The chemical problem at this site on BglJ, a DNA-binding transcriptional activator from Serratia, is one of mixed character. Its helices present aromatic and aliphatic side chains interspersed with glutamines, and charged groups lie close by. A partner must cover the oily surface without leaving polar groups stranded.

The target sequence is: MKKILIFDENSYFRQAIIQLLLAKGKTPQSILEAGNKAELESILSTTNVDTLLFSPDGSQADIQDNFVLIRECLKHCRRLSIDLWLMVDQATDFYHQLCCSHPHYKGVISKRQPLEQLSYYIFNTLKEELSWKSPPKGTLSYRESQILLDVLCGDSSNRLTIRYGIQSKTISAHKLNALAKLGLKNISDIFKRMKGIQELPVKGELIGVY

The starting binder, a three-helix miniprotein, is: ERRDFERIFERTLREAKESGSIELALRIIFRFAYYVSTKDFTEEERKFLDSFFREILELIEEIRKR

The two are predicted to dock like this:
Amino acid sequence: MKKILIFDENSYFRQAIIQLLLAKGKTPQSILEAGNKAELESILSTTNVDTLLFSPDGSQADIQDNFVLIRECLKHCRRLSIDLWLMVDQATDFYHQLCCSHPHYKGVISKRQPLEQLSYYIFNTLKEELSWKSPPKGTLSYRESQILLDVLCGDSSNRLTIRYGIQSKTISAHKLNALAKLGLKNISDIFKRMKGIQELPVKGELIGVY
Amino acid sequence: ERRDFERIFERTLREAKESGSIELALRIIFRFAYYVSTKDFTEEERKFLDSFFREILELIEEIRKR
């Protein structure tokens, strides 16, 4: 039996996804859920998971913690050969550029789309009918992605030179190349953009239910 | 404003109950989940939101069993 794990720190959205899956015919036994890192790691250590729907933006408190979660998620999915789909409110292109070179990364789904389209993407991730094509021109290499993500998680250049067995100037070159491919000048631009996105007001969404 | 969202949620839940529509109930639970992710709420507001969410979940389960 193929199993899907739903990770979201936002319990309301996590439960909404679960109810959608149940309504579309998934059995309760095929659906797993985690609301924090400890639960995620416990499930992955005890249960075989085929697909992970991972929401890295459920916490509004610390953008760096969101990147730490993404890095750990990518590591788990690589190690365990889990198909990884990100689910994010905004910045789908950024997350795709950041992650698309990682093994077992499959793509990103916007949480901010009509239910019919959200359902289509979620359901078809389970059928393996959706896949992202080869990285587009200007996409980060795997090494560039690893280094950029480590920097976003707060790792120092010294730690990275030890981790990758390369010189500090090579680390700097990878970081600058990654930023250039993203059209950004520095790391703080990423945090500024992410912080700005999290602070945008969302108006009238409930009125639009009908 | 607070009262407006409570009124809207209560109305849409009643309409979903009357219709028995799983699609309407799913629209409500996703709209709800999205709305609560975008705002800070008082303790009293959180009690309403949790109670309403439980009602949506119960409705969805009832419809699936039909």

All structures and outcomes here are computed predictions, unverified by measurement. Each variant is compared with the baseline, the best design so far. Residues belong to the binder unless assigned to the target.

The opening variant has alanine in place of Glu15, arginine in place of Glu23, tyrosine in place of Phe30 and tyrosine in place of Val36. Glu15 lies off the interface, Glu23 near target Glu116, and Val36 on target Tyr12, while Phe30 nestles among target Phe13, Ala16, Ile17, Leu20, Leu115 and Leu118. Per the model, binding moves sharply downward. Tyr30 hydrogen-bonds to the target backbone but leaves target Ala16, Ile17 and Leu20, suggesting that its hydroxyl draws the ring from its hydrophobic seat.

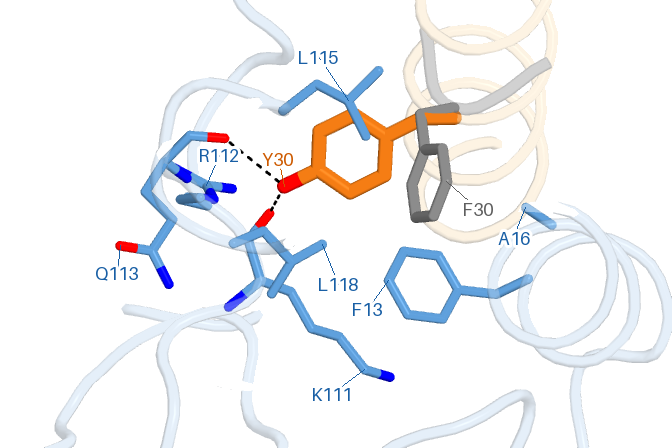
Tyrosine (new, orange) in place of Phe30 (old, gray), with target residues in blue, including Phe13, Leu115 and Leu118. Only one of the repeated predictions is pictured each time, with dashes for its possible hydrogen bonds; a bond that most other predictions lack is treated as absent in the text.

Next come arginine in place of Leu26, methionine in place of Arg27, tyrosine in place of Arg31 and glutamine in place of Phe53. The originals touch, respectively, target Gln19 and Leu20, Leu115 and Glu116, Val209, and Tyr12 and Gln15. The predicted advantage goes to the baseline, by far. The binder shifts, Arg26 leaves target Leu20, and the salt bridge to target Glu116 disappears; either loss could contribute.

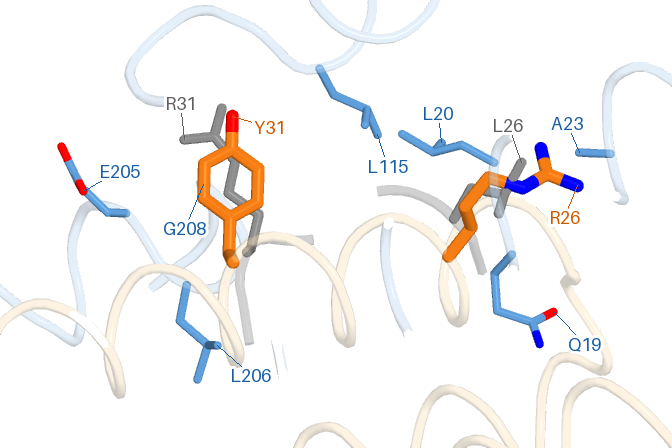
Tyrosine in place of Arg31 and arginine in place of Leu26, with target Leu20, Ala23 and Leu206.

Another variant puts valine in place of Thr12, aspartate in place of Glu15, proline in place of Ala16 and valine in place of Ile28. Thr12 rests on target Val209, which Ile28 grazes; the others make no lasting contact. Affinity is expected to sink far below the baseline. None of the new residues holds the target, and proline, lacking an amide hydrogen, may disrupt the first helix.

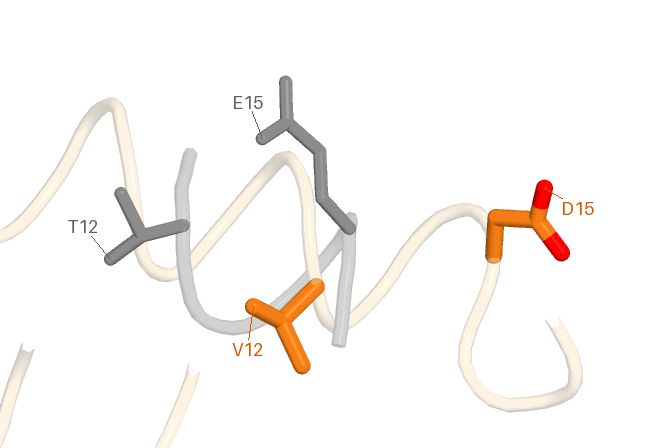
Valine in place of Thr12 and aspartate in place of Glu15, with the old binder overlaid on the new pose and no target residue near enough to draw.

Alanine in place of Phe5, away from the interface, accompanies arginine in place of Ile8, serine in place of Arg31 and glutamate in place of Tyr34. Ile8 touches target Ile207, Arg31 touches target Val209, and Tyr34 meets target Val202 and hydrogen-bonds to target Arg112. The modelled interaction is essentially undisturbed, and the baseline stays. Glu34 lies against target Arg112, and new hydrogen bonds from Arg8 and Glu34 to the target backbone perhaps offset what is lost.

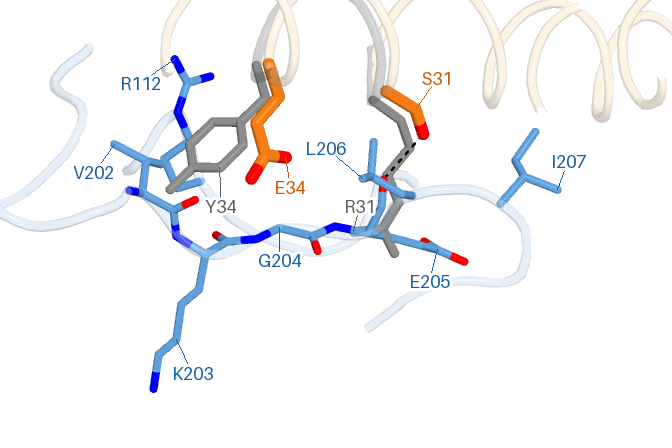
Glutamate in place of Tyr34 and serine in place of Arg31, with target Arg112, Gly204 and Leu206.

Now tyrosine stands in place of Arg27, threonine in place of Phe30, arginine in place of Tyr34 and methionine in place of Asp50. These sites supply the salt bridge, the buried ring, and hydrogen bonds to target Arg112 and Tyr12. Predicted binding seems far weaker than for the baseline. The model finds no reliable placement, plausibly because several anchors go at once.

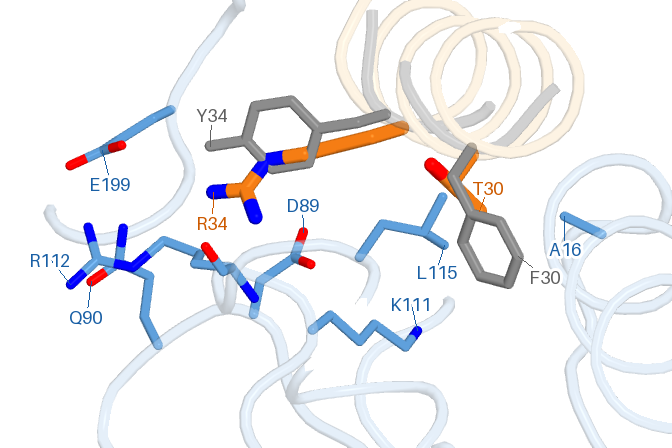
Arginine in place of Tyr34 and threonine in place of Phe30, with target Ala16, Arg112 and Leu115.

The following variant has glutamine in place of Leu26, phenylalanine in place of Tyr34, arginine in place of Lys39 and tyrosine in place of Arg64. Leu26 covers target Leu20, Tyr34 bonds to target Arg112, Lys39 brushes target Val202, and Arg64 lies on target Leu22 and Ala23. Computed binding falls steeply. Gln26 only skims the leucine and Phe34 lacks the bonding hydroxyl, so both packing and polar pairing probably suffer.

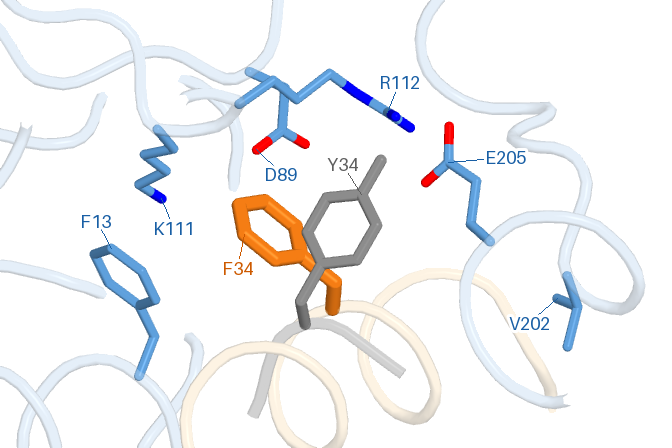
Phenylalanine in place of Tyr34, with target Phe13, Lys111 and Arg112.

Consider leucine in place of Phe32, threonine in place of Ala33, isoleucine in place of Phe53 and valine in place of Ile60. The first three originals surround target Tyr12, and Ile60 meets target Gln19. The model strongly favors the baseline. No dependable pose emerges; threonine may crowd the space that alanine fills beside target Tyr12 and Phe13.

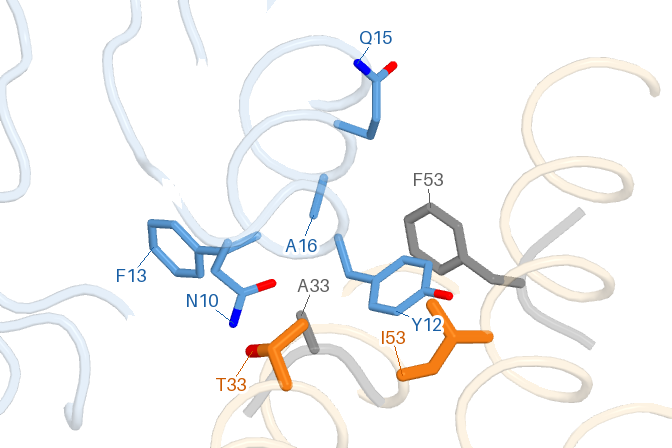
Threonine in place of Ala33 and isoleucine in place of Phe53, with target Tyr12, Phe13 and Gln15.

Valine in place of the noncontacting Glu15 joins proline in place of Ala33, asparagine in place of Asp50 and valine in place of Phe53, all neighbors of target Tyr12. Predicted affinity drops well below the baseline. Asn50 keeps the hydrogen bond, but the pose shifts and Val53 misses target Gln15. Proline may also strain the second helix.

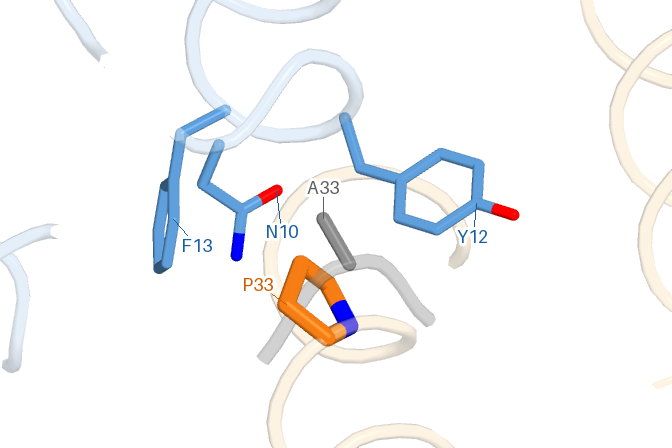
Proline in place of Ala33, with target Asn10, Tyr12 and Phe13 and the old binder overlaid on the new pose.

Within the second helix, a variant places alanine in place of Ile29, isoleucine in place of Phe32, glutamate in place of Tyr34 and phenylalanine in place of Tyr35. The first three originals touch target Ala16, Tyr12 and Arg112, respectively; Tyr35 has no stable partner. The predicted interaction is reinforced, and these changes enter the baseline. Glu34 forms a salt bridge with target Arg112, Phe35 reaches target Gly204, and Asp50 gains a backbone hydrogen bond with target Tyr12. Charge pairing may help, but glutamate also appeared in the level variant, so it cannot take sole credit.

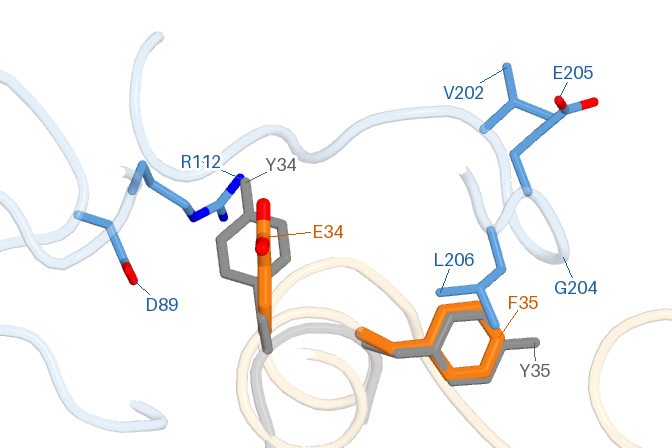
Glutamate in place of Tyr34 and phenylalanine in place of Tyr35, with target Arg112, Gly204 and Leu206.

Onto this baseline come glutamate in place of Arg11, glycine in place of Thr12, lysine in place of Arg46 and isoleucine in place of Phe52. Thr12 lies on target Val209 and Arg46 grazes target Tyr12; the others stand clear. Modelled binding seems stronger, and all four changes are carried forward. Gly12 just brushes target Tyr210 and Lys46 still grazes target Tyr12, so the contacts do not explain the gain.

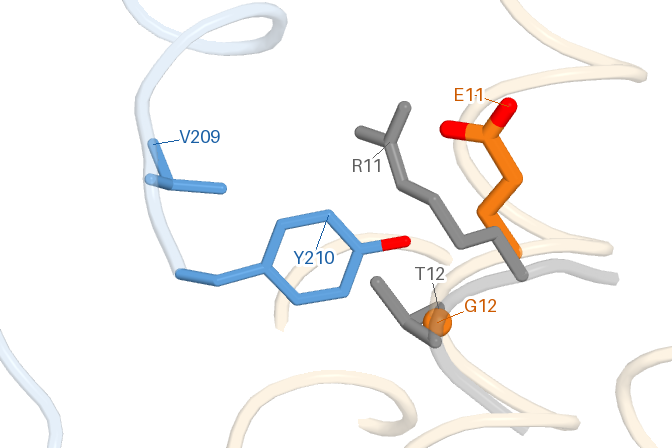
Glycine in place of Thr12 and glutamate in place of Arg11, with target Val209 and Tyr210.

Methionine in place of Phe9 is combined with isoleucine in place of Glu11, asparagine in place of Arg27 and asparagine in place of Ile32. Glu11 is uninvolved, while Phe9 touches target Leu206, Arg27 target Leu115 and Glu116, and Ile32 target Tyr12. Per the model, binding moves far downward. Met9 loses contact and the salt bridge to target Glu116 goes; the asparagines seem too short and polar to replace the lost packing.

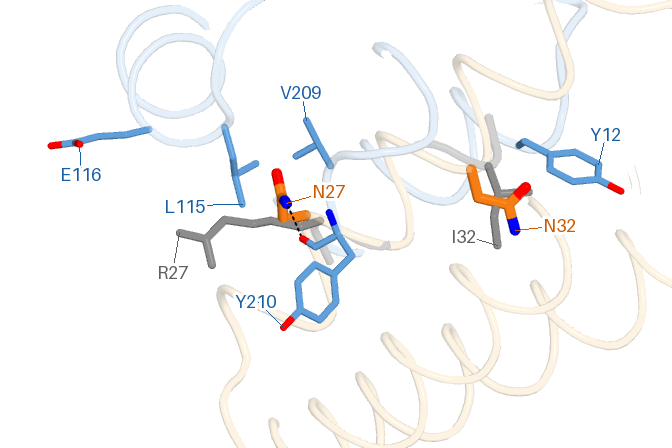
Asparagines in place of Arg27 and Ile32, with target Tyr12, Leu115 and Glu116.

Next are leucine in place of Phe9, alanine in place of Gly12, phenylalanine in place of Leu24 and lysine in place of Asp50. Phe9 covers target Leu206, Gly12 and Leu24 skim target Tyr210, and Asp50 bonds to target Tyr12. The predicted advantage goes to the baseline. Leu9 keeps its partner and Ala12 settles against target Tyr210, but Lys50 forfeits the hydrogen bonding, a likely cost.

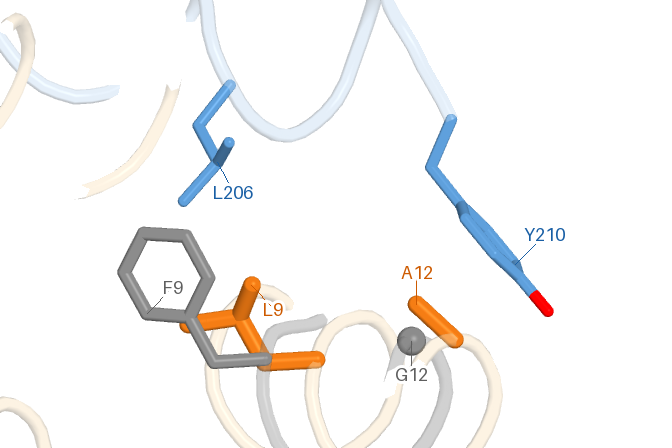
Leucine in place of Phe9 and alanine in place of Gly12, with target Leu206 and Tyr210.

Valine in place of Phe35, which now rests on target Leu206, comes with glutamate in place of Lys46, isoleucine in place of Asp50 and leucine in place of Phe53, all near target Tyr12. Affinity is expected to sink far below the baseline. Val35 moves to target Val202, Ile50 packs without hydrogen bonding, and Leu53 misses target Gln15. Hydrophobic contact alone appears insufficient around target Tyr12.

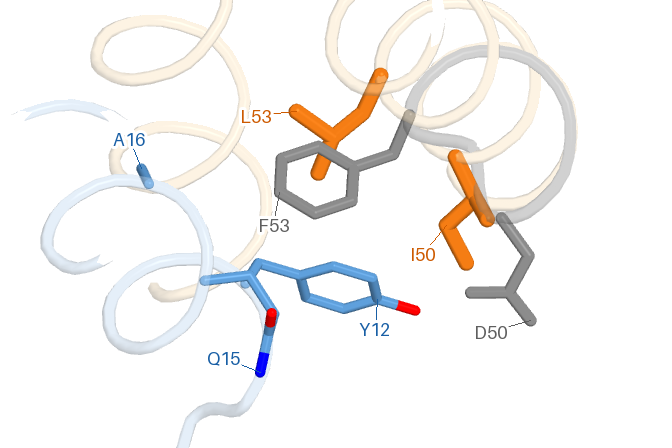
Leucine in place of Phe53 and isoleucine in place of Asp50, with target Tyr12, Gln15 and Ala16.

Another variant has asparagine in place of Phe9, glutamine in place of Phe53, valine in place of Ile60 and glutamine in place of Arg64. Phe9 meets target Leu206, and the rest line the target helix from Tyr12 to Ala23. The computed interaction is severely undermined. Asn9 disengages and Gln53 keeps only target Tyr12, suggesting that amides substitute poorly for these rings.

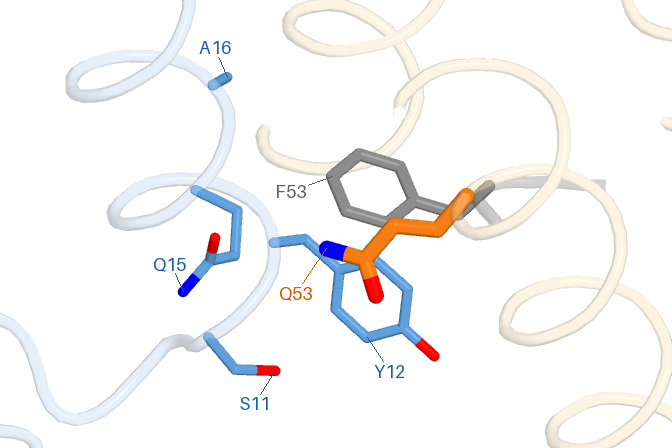
Glutamine in place of Phe53, with target Ser11, Tyr12 and Gln15.

Tyrosine in place of the uninvolved Glu11 accompanies arginine in place of Val36, methionine in place of Phe53 and lysine in place of Arg64. Val36 and Phe53 flank target Tyr12, and Arg64 covers target Leu22 and Ala23. Predicted binding seems much weaker, although Tyr11 reaches target Tyr210 and Lys64 hydrogen-bonds to target Gln19. Met53 loses target Gln15, perhaps for want of a broad, rigid face.

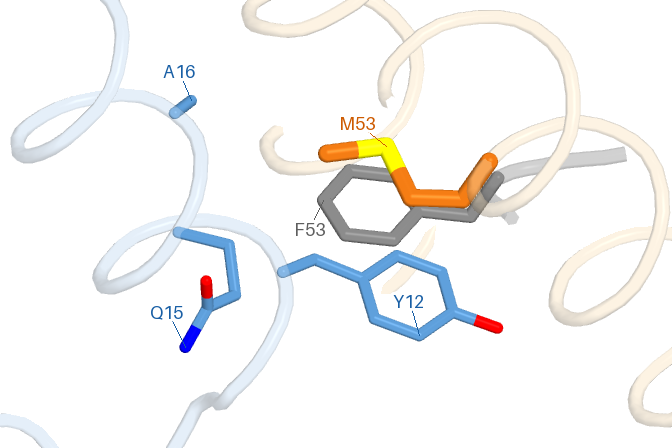
Methionine in place of Phe53, with target Tyr12, Gln15 and Ala16.

Now come tyrosine in place of Glu15, isoleucine in place of Phe30, tryptophan in place of Phe35 and phenylalanine in place of Arg64. Glu15 makes no contact, Phe30 fills the hydrophobic patch, Phe35 touches target Leu206, and Arg64 touches target Leu22 and Ala23. Modelled binding falls sharply. Trp35 and Phe64 keep those partners, but Ile30 reaches only target Phe13 and Ala16, probably leaving the patch underfilled.

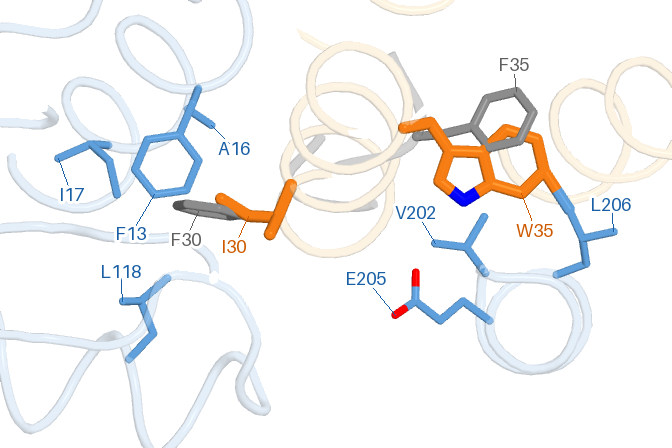
Isoleucine in place of Phe30 and tryptophan in place of Phe35, with target Phe13, Ile17, Leu118 and Leu206.

Glutamine in place of Ala29, which grazes target Ala16, joins glutamate in place of the buried Phe30, tyrosine in place of Phe53 and valine in place of Ile60. The latter two originals lie along target Tyr12, Gln15 and Gln19. The baseline has a large predicted advantage. The model cannot place this variant with confidence; burying a carboxylate among leucines would be costly.

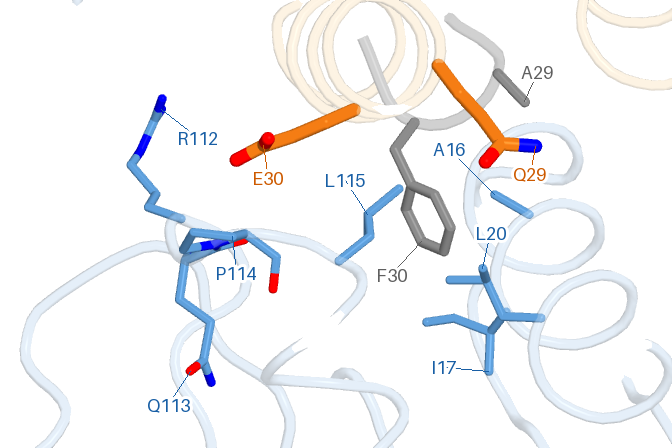
Glutamate in place of Phe30 and glutamine in place of Ala29, with target Ala16, Leu20 and Leu115.

A further variant has isoleucine in place of Gly12, histidine in place of Glu34, glutamate in place of Leu49 and lysine in place of Glu61. Glu34 pairs with target Arg112, while the others lightly touch target Tyr210, Tyr12 and Gln19, respectively. Predicted affinity sinks far below the baseline. His34 hydrogen-bonds to the backbone of target Lys111 but gives up the salt bridge, and Ile32 slips off target Tyr12; both losses may matter.

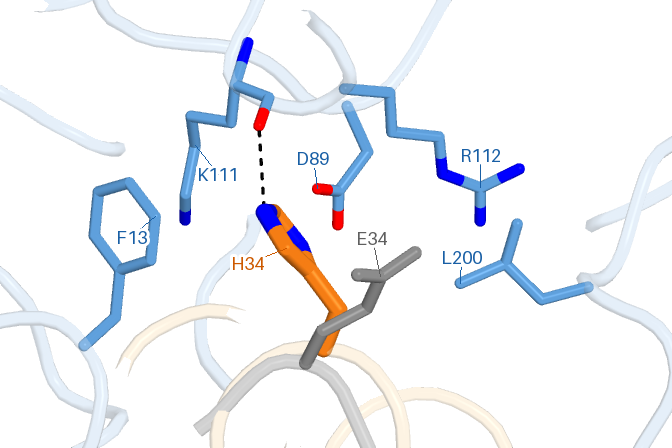
Histidine in place of Glu34, with target Phe13, Lys111 and Arg112.

The best design overall, predicted to bind better than the start and with a confidently modelled interface, carries Glu11, Gly12, Ala29, Ile32, Glu34, Phe35, Lys46 and Ile52: ERRDFERIFEEGLREAKESGSIELALRIAFRIAEFVSTKDFTEEEKKFLDSIFREILELIEEIRKR

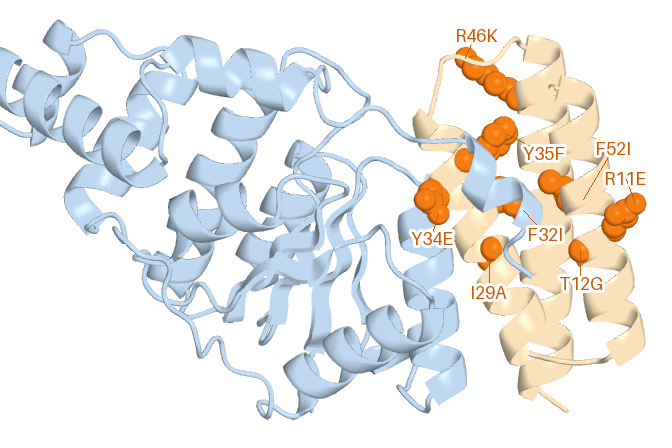
The final complex, with the target pale blue, the binder pale orange and side chains that differ from the start as orange spheres.

Because the changes came in groups, the lessons for individual positions are inferences. The predictions favor phenylalanine at binder position 30, filling the patch around target Phe13, Ile17, Leu20 and Leu118, with Leu26 alongside. They favor a second phenylalanine at 53, spanning target Tyr12 and Gln15; every variant replacing either ring fares much worse. Around target Tyr12 they also favor the small Ala33, the aliphatic Ile32 and Val36, and the hydrogen-bonding Asp50.

At the margins, the favored arrangement pairs Arg27 with target Glu116 and Glu34 with target Arg112, rests Phe9 and Phe35 on target Leu206, and keeps Ile60 and Arg64 along target Gln19, Leu22 and Ala23. The predictions argue against prolines within helices, polar or smaller side chains on the hydrophobic patch, and new peripheral contacts gained at the expense of these anchors.